Interviewer: The target is a YuzB family protein from Bacillaceae.

Target sequence: MGLFTKKKQTIKVEFCTNNFDRFYNDDALDELEEFIDKHSIKFREMDCLSFCDECECSPYALINHKFIDANTPEELLKKLKEQL

Starting nanobody sequence: QVQLVESGGGLVQAGGSLRLSCAASGRSSRIRHMGWYRQAPGKQRELVAAISSRGSTAYGDFVKGRFTISRGNAKNTVYLQMNSLSVEDTAVYYCAAADRLAPRNEIGNMGLYAYWGQGTQVTVSS

Structure prediction before any mutation:
Amino acid sequence: MGLFTKKKQTIKVEFCTNNFDRFYNDDALDELEEFIDKHSIKFREMDCLSFCDECECSPYALINHKFIDANTPEELLKKLKEQL
Amino acid sequence: QVQLVESGGGLVQAGGSLRLSCAASGRSSRIRHMGWYRQAPGKQRELVAAISSRGSTAYGDFVKGRFTISRGNAKNTVYLQMNSLSVEDTAVYYCAAADRLAPRNEIGNMGLYAYWGQGTQVTVSS
Repeated sequence: MGLFTKKKQTIKVEFCTNNFDRFYNDDALDELEEFIDKHSIKFREMDCLSFCDECECSPYALINHKFIDANTPEELLKKLKEQL
Repeated sequence: QVQLVESGGGLVQAGGSLRLSCAASGRSSRIRHMGWYRQAPGKQRELVAAISSRGSTAYGDFVKGRFTISRGNAKNTVYLQMNSLSVEDTAVYYCAAADRLAPRNEIGNMGLYAYWGQGTQVTVSS
């Protein structure tokens, strides 16, 4: 049974610098950099994405303007990969 | 804030070598990419080499394998080994650091670099 794939052109992914500082170690940032290098995404890191309360609670990103979070940076990256 | 201090510039004969060093201080934990740019009199600043925290590199086309960028273990120091120098390499060399992630094909984009050193003069005599 084949799955229907809604493969889109390029997804836009935005991260918050303060969220990186709070939740990411070097290994997590290295893994994210590898993902960014290997895939056609519109990546952006910003000082503030206007989710200040959520930014203090968990790693998160905006994927095509939708808030997505996870318990760890690794889990968040897995969710990003599911959007490709 | 991040401060960048270059060293290793100077006068060298054509065909010779120099090694440039740059150390970052201050809030260097936010540094994602580091690089070297150069500017000769009357010319625009141009990429020499850039390196990501993962070690991915980008070089200006004019480098043609003569220069090698590397990064120290703490990721707050960057080096540029410059071999087979010619008079065309005479310029002020600037250390730069970026505090944002970028795709590998963009780490040489000068607009990503928020922090710049004062520059070190490299002069190649014939």

Designer: Every structure and outcome here is computed, not measured.

Interviewer: The first trial is H33N, in the nanobody's CDR1, where histidine only brushes the target's E33. What happens?

Designer: Computed binding stays about level, so the starting design remains the baseline. Asparagine makes no lasting contact, while the binder's R30 gains a salt bridge to target E45. The histidine ring seems to contribute little.

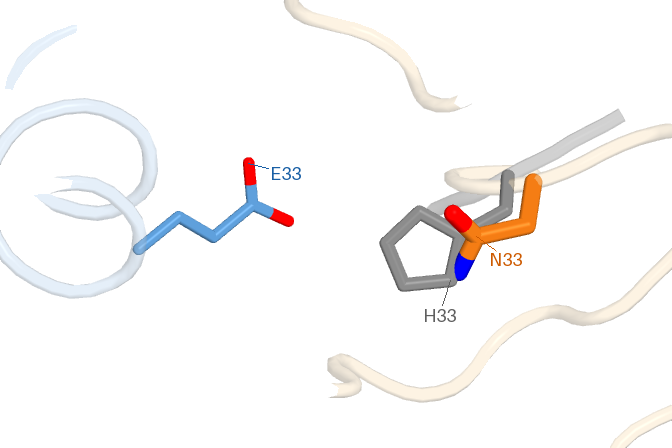
H33N beside target E33, with the old side chain gray, the new one orange and target residues blue. These views use one predicted model apiece and draw its polar contacts as dashes; the text follows the consensus of the predictions, so the two can differ.

Interviewer: In CDR3, R100 lies against target E45, hydrogen bonds to its backbone and forms a salt bridge with D47. What does R100Y do?

Designer: It makes little difference, and arginine stays. Tyrosine rests against E45 and D47 and hydrogen bonds to D47, which may compensate for the lost charge pair.

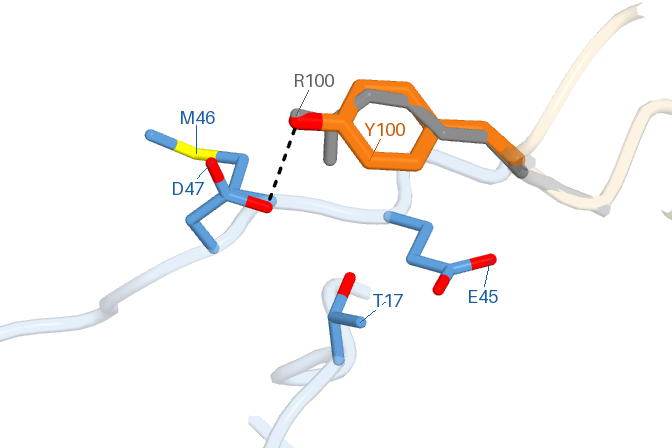
R100Y with target T17, E45, M46 and D47.

Interviewer: S53 in CDR2 hydrogen bonds to target E33. How about S53F?

Designer: Computed binding goes up, and S53F enters the baseline. The ring lies against target D26 and L29, probably covering helix surface that serine cannot reach, while its backbone bonds to E33. The binder's S52 and R54 backbone also gain hydrogen bonds to E33, and R54 adds a salt bridge to target D30, though binder L101 loses touch with E33.

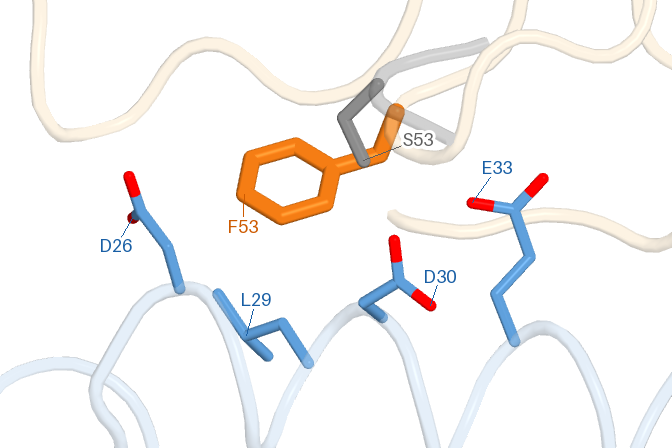
S53F with target D26, L29, D30 and E33.

Interviewer: Its neighbor R54 now lies along target D30, E33 and E34, with salt bridges to D30 and E34. And R54K?

Designer: Computed binding goes down sharply, so arginine stays. The variant cannot be placed reliably on the target. Positive charge alone appears insufficient, perhaps because arginine's broad guanidinium group can span two carboxylates better than lysine's single amine.

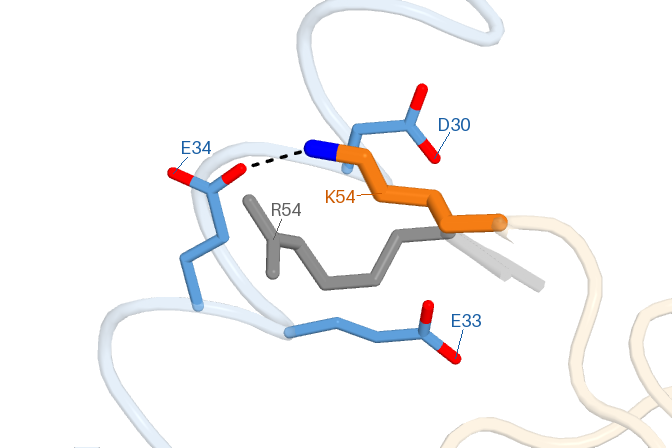
R54K with target D30, E33 and E34.

Interviewer: R104 in CDR3 touches target D37 and hydrogen bonds to it through the backbone. What comes of R104V?

Designer: The prediction hardly moves, and the baseline stands. Valine keeps both interactions, which suggests that this position works mainly through its backbone and does not need the charge.

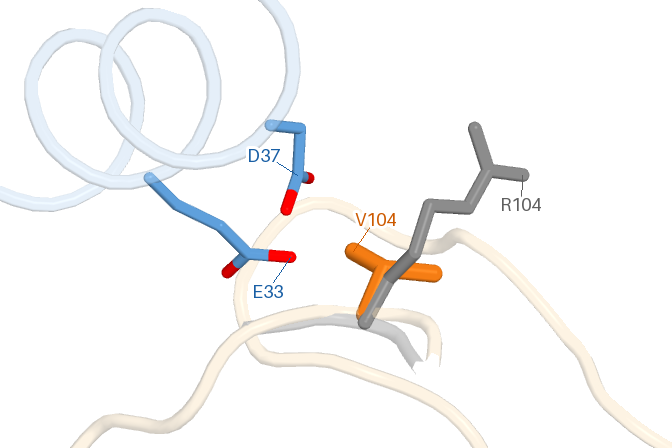
R104V with target E33 and D37.

Interviewer: What about F53L, replacing the ring that rests on target D26 and L29, where the backbone bonds to E33?

Designer: That is expected to hurt, so F53 is kept. Leucine only grazes target L29, D30 and E33, and D30 trades its salt bridge with binder R54 for one with binder K75. A branched hydrophobic group seems to fit this surface less well than a flat ring.

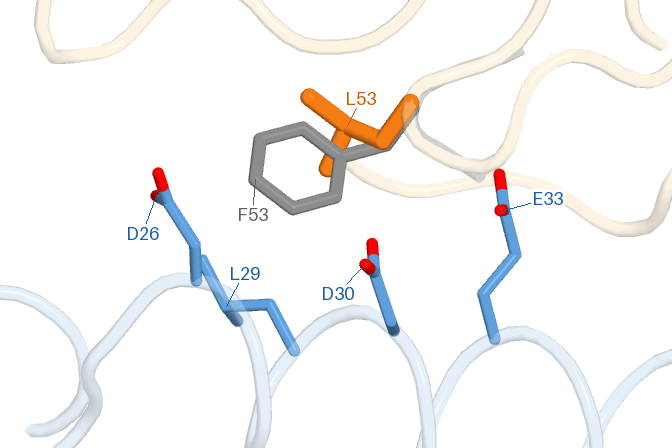
F53L with target D26, L29, D30 and E33.

Interviewer: P103 in CDR3 lightly touches target I36, D37 and F43. How does P103W fare?

Designer: Computed binding falls steeply, and proline stays. No trustworthy bound arrangement emerges, so contacts cannot supply the reason. Proline may hold the loop in shape, or tryptophan may simply lack room.

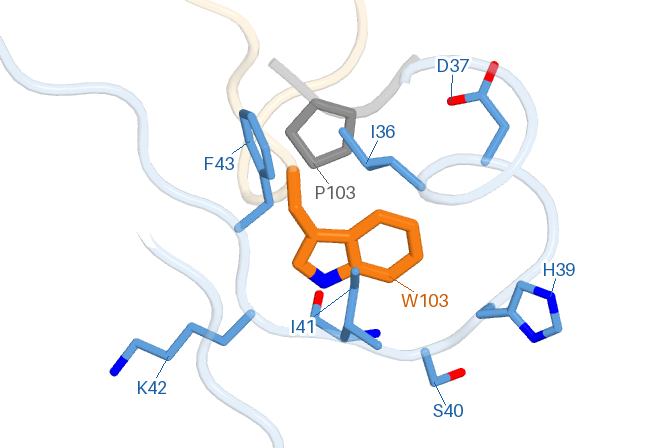
P103W with target residues including I36, D37 and F43.

Interviewer: D99, in the same loop, makes glancing contact with target T17 and E45. What follows from D99N?

Designer: Essentially no change in computed binding, so it is not carried forward. Asparagine just brushes E45. Removing a negative charge near an acidic target can relieve repulsion, but this one may be too peripheral to matter.

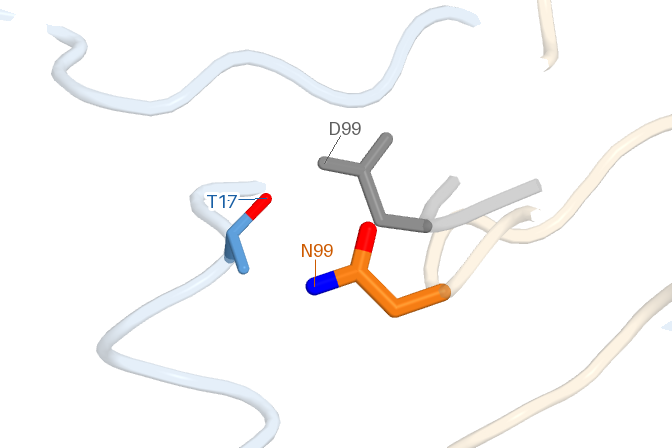
D99N with target T17.

Interviewer: In the current baseline, binder R100 only rests against target E45. What does R100K give?

Designer: This change is expected to help, and it joins S53F in the baseline. Lysine lies along target E45 and M46 and forms a salt bridge with D47, which arginine no longer makes in this background. Its slimmer tip probably places the charge better here.

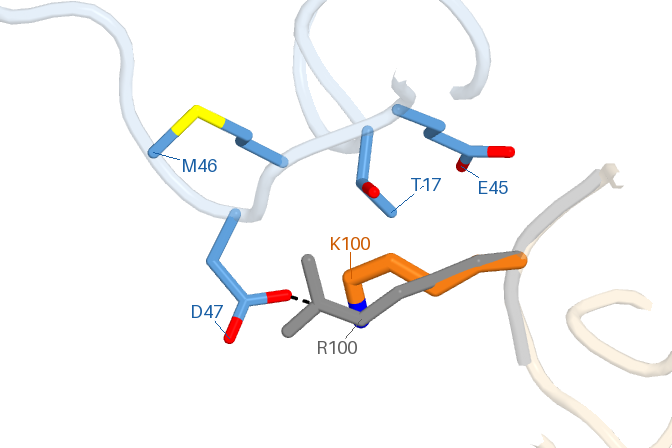
R100K with target T17, E45, M46 and D47.

Interviewer: Next door, L101 sits against target F20 and F43, with a backbone hydrogen bond to E45. And L101K?

Designer: There is a large drop in computed binding, and leucine is retained. The variant has no dependable position on the target. The likely cause is the cost of burying a charge between two phenylalanines, however acidic the surrounding surface is.

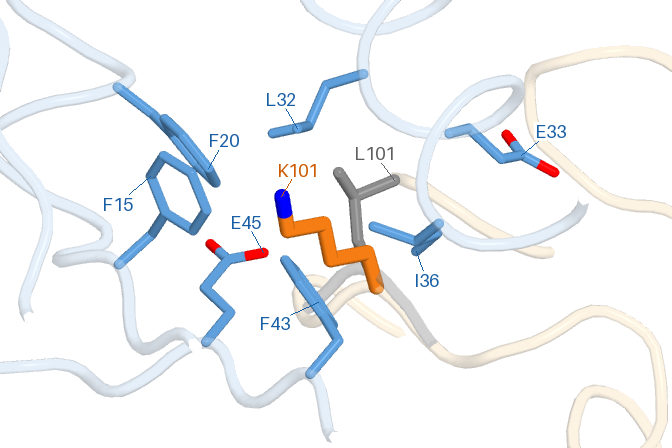
L101K overlaid on the baseline's pose, with target residues including F20, L32, F43 and E45.

Interviewer: The binder's A102 skims target I36 and F43. What happens with A102W?

Designer: Computed binding goes down, so alanine stays. Tryptophan finds no stable contact, and binder L101 loses its contact with target F20. The bulky ring may be unseating that neighboring leucine.

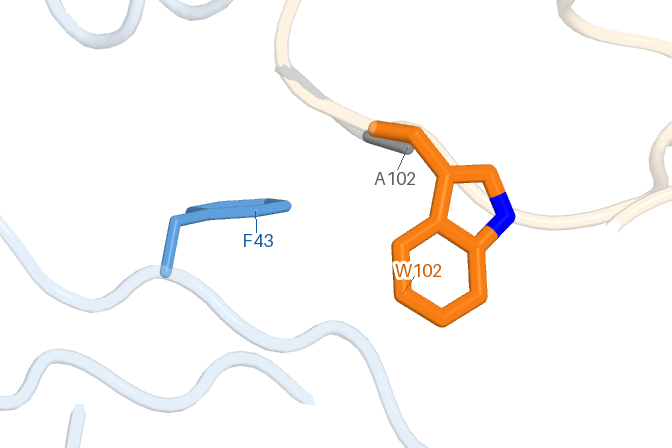
A102W with target F43.

Interviewer: Back in CDR2, R54 pairs with target D30 and E34 and also contacts E33. What about R54Q?

Designer: It is expected to hurt, and the baseline keeps arginine. Glutamine still touches E33 and retains the backbone bond to it, but both salt bridges vanish, which probably accounts for the loss. The contacts do not explain why lysine's earlier drop is larger.

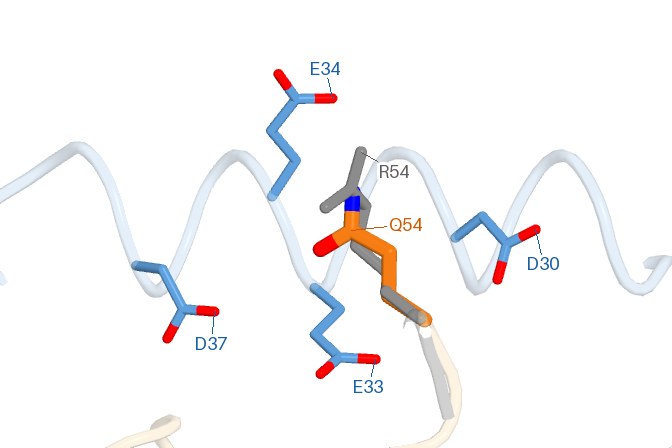
R54Q with target D30, E33, E34 and D37.

Interviewer: R30 in CDR1 touches target T17 and D21, with a hydrogen bond to N18 and a salt bridge to D21. How does R30Q turn out?

Designer: Computed binding is about the same, and R30 remains. Glutamine keeps only a faint contact with D21, so the contacts alone do not explain the tie. Possibly arginine's bonds here are worth little more than those it would make with water.

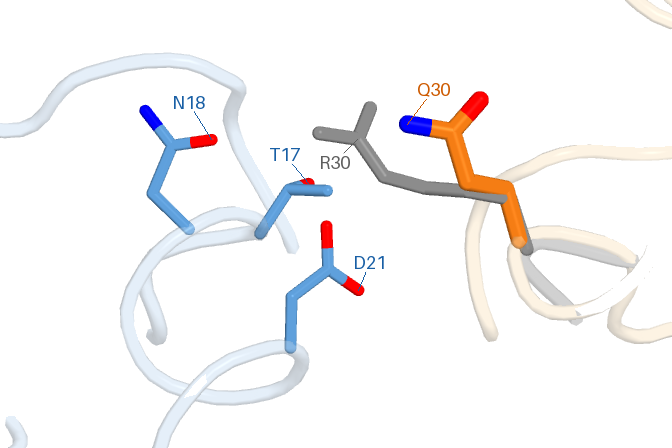
R30Q with target T17, N18 and D21.

Interviewer: What of A102L, at the alanine that lightly contacts target I36 and F43?

Designer: It is expected neither to help nor to hurt, leaving the baseline as it is. Leucine makes no persistent contact. The position seems to tolerate moderate bulk, short of tryptophan, without profiting from it.

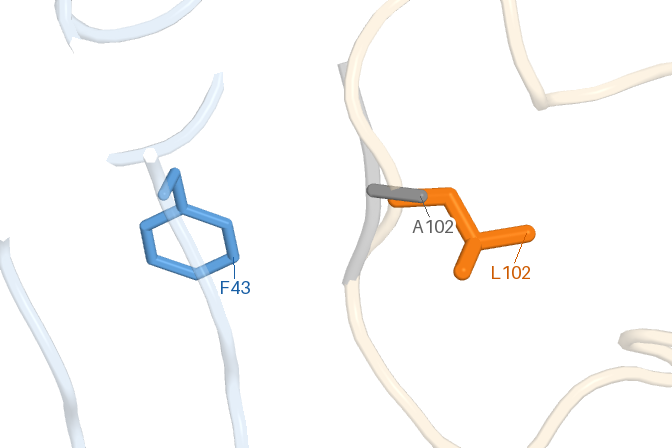
A102L with target F43.

Interviewer: I107 in CDR3 has no regular contact with the target. What does I107R do?

Designer: Computed binding rises, and the change is added to the baseline. Arginine lies against target E33 and forms salt bridges with E33 and D37. These acids are about one helical turn apart, and a long, positive side chain appears well suited to reaching both.

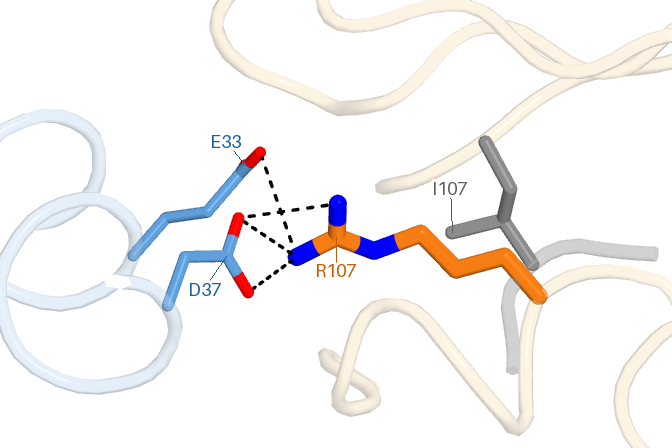
I107R with target E33 and D37.

Interviewer: The binder's F53 now covers target D26, L29 and D30, still with its backbone bond to E33. And F53H?

Designer: Computed binding holds roughly steady, so phenylalanine stays. Histidine keeps the D26 and L29 contacts and the backbone bond, and hydrogen bonds to D30. Binder R54 swaps its salt bridge to D30 for a backbone hydrogen bond, while binder K75 and L101 come against target D26 and E33, respectively. Considered alongside serine and leucine, this suggests that a flat ring matters more than hydrophobicity.

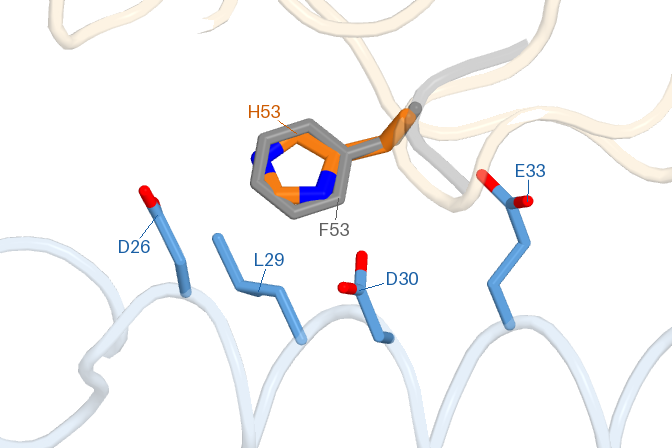
F53H with target D26, L29, D30 and E33.

Interviewer: Which design ranks best overall?

Designer: S53F+R100K+I107R, whose computed binding is far above that of the start.

Its sequence is: QVQLVESGGGLVQAGGSLRLSCAASGRSSRIRHMGWYRQAPGKQRELVAAISFRGSTAYGDFVKGRFTISRGNAKNTVYLQMNSLSVEDTAVYYCAAADKLAPRNERGNMGLYAYWGQGTQVTVSS

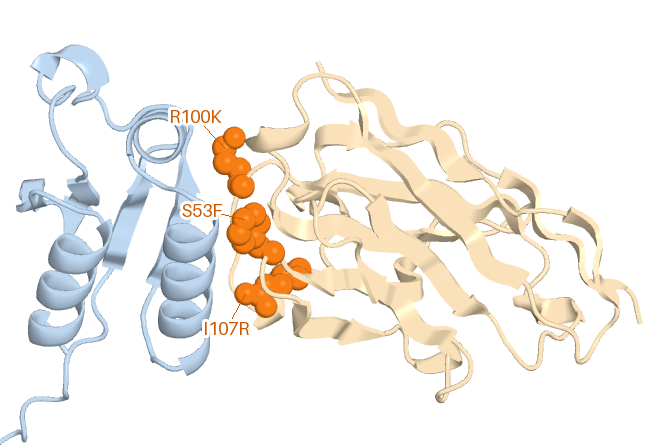
The whole S53F+R100K+I107R complex, with the target pale blue, the binder pale orange and the side chains that differ from the start as orange spheres.

Interviewer: So what does this target want from a binder?

Designer: The predictions favor a hydrophobic anchor surrounded by well-placed positive charges. Binder L101 is the anchor, against target F20, L32 and F43. Along the target's acidic helix, they favor a flat ring at binder position 53, either phenylalanine or histidine, with arginine at 54 for target D30 and E34 and arginine at 107 for target E33 and D37. Lysine at binder position 100 serves target D47. The binder's R30 and R104 also touch the target, but their charges appear dispensable.

The changes to avoid in the binder, by these predictions, are lysine at 101, lysine or glutamine at 54, serine or leucine at 53, and tryptophan in place of the compact A102 or P103.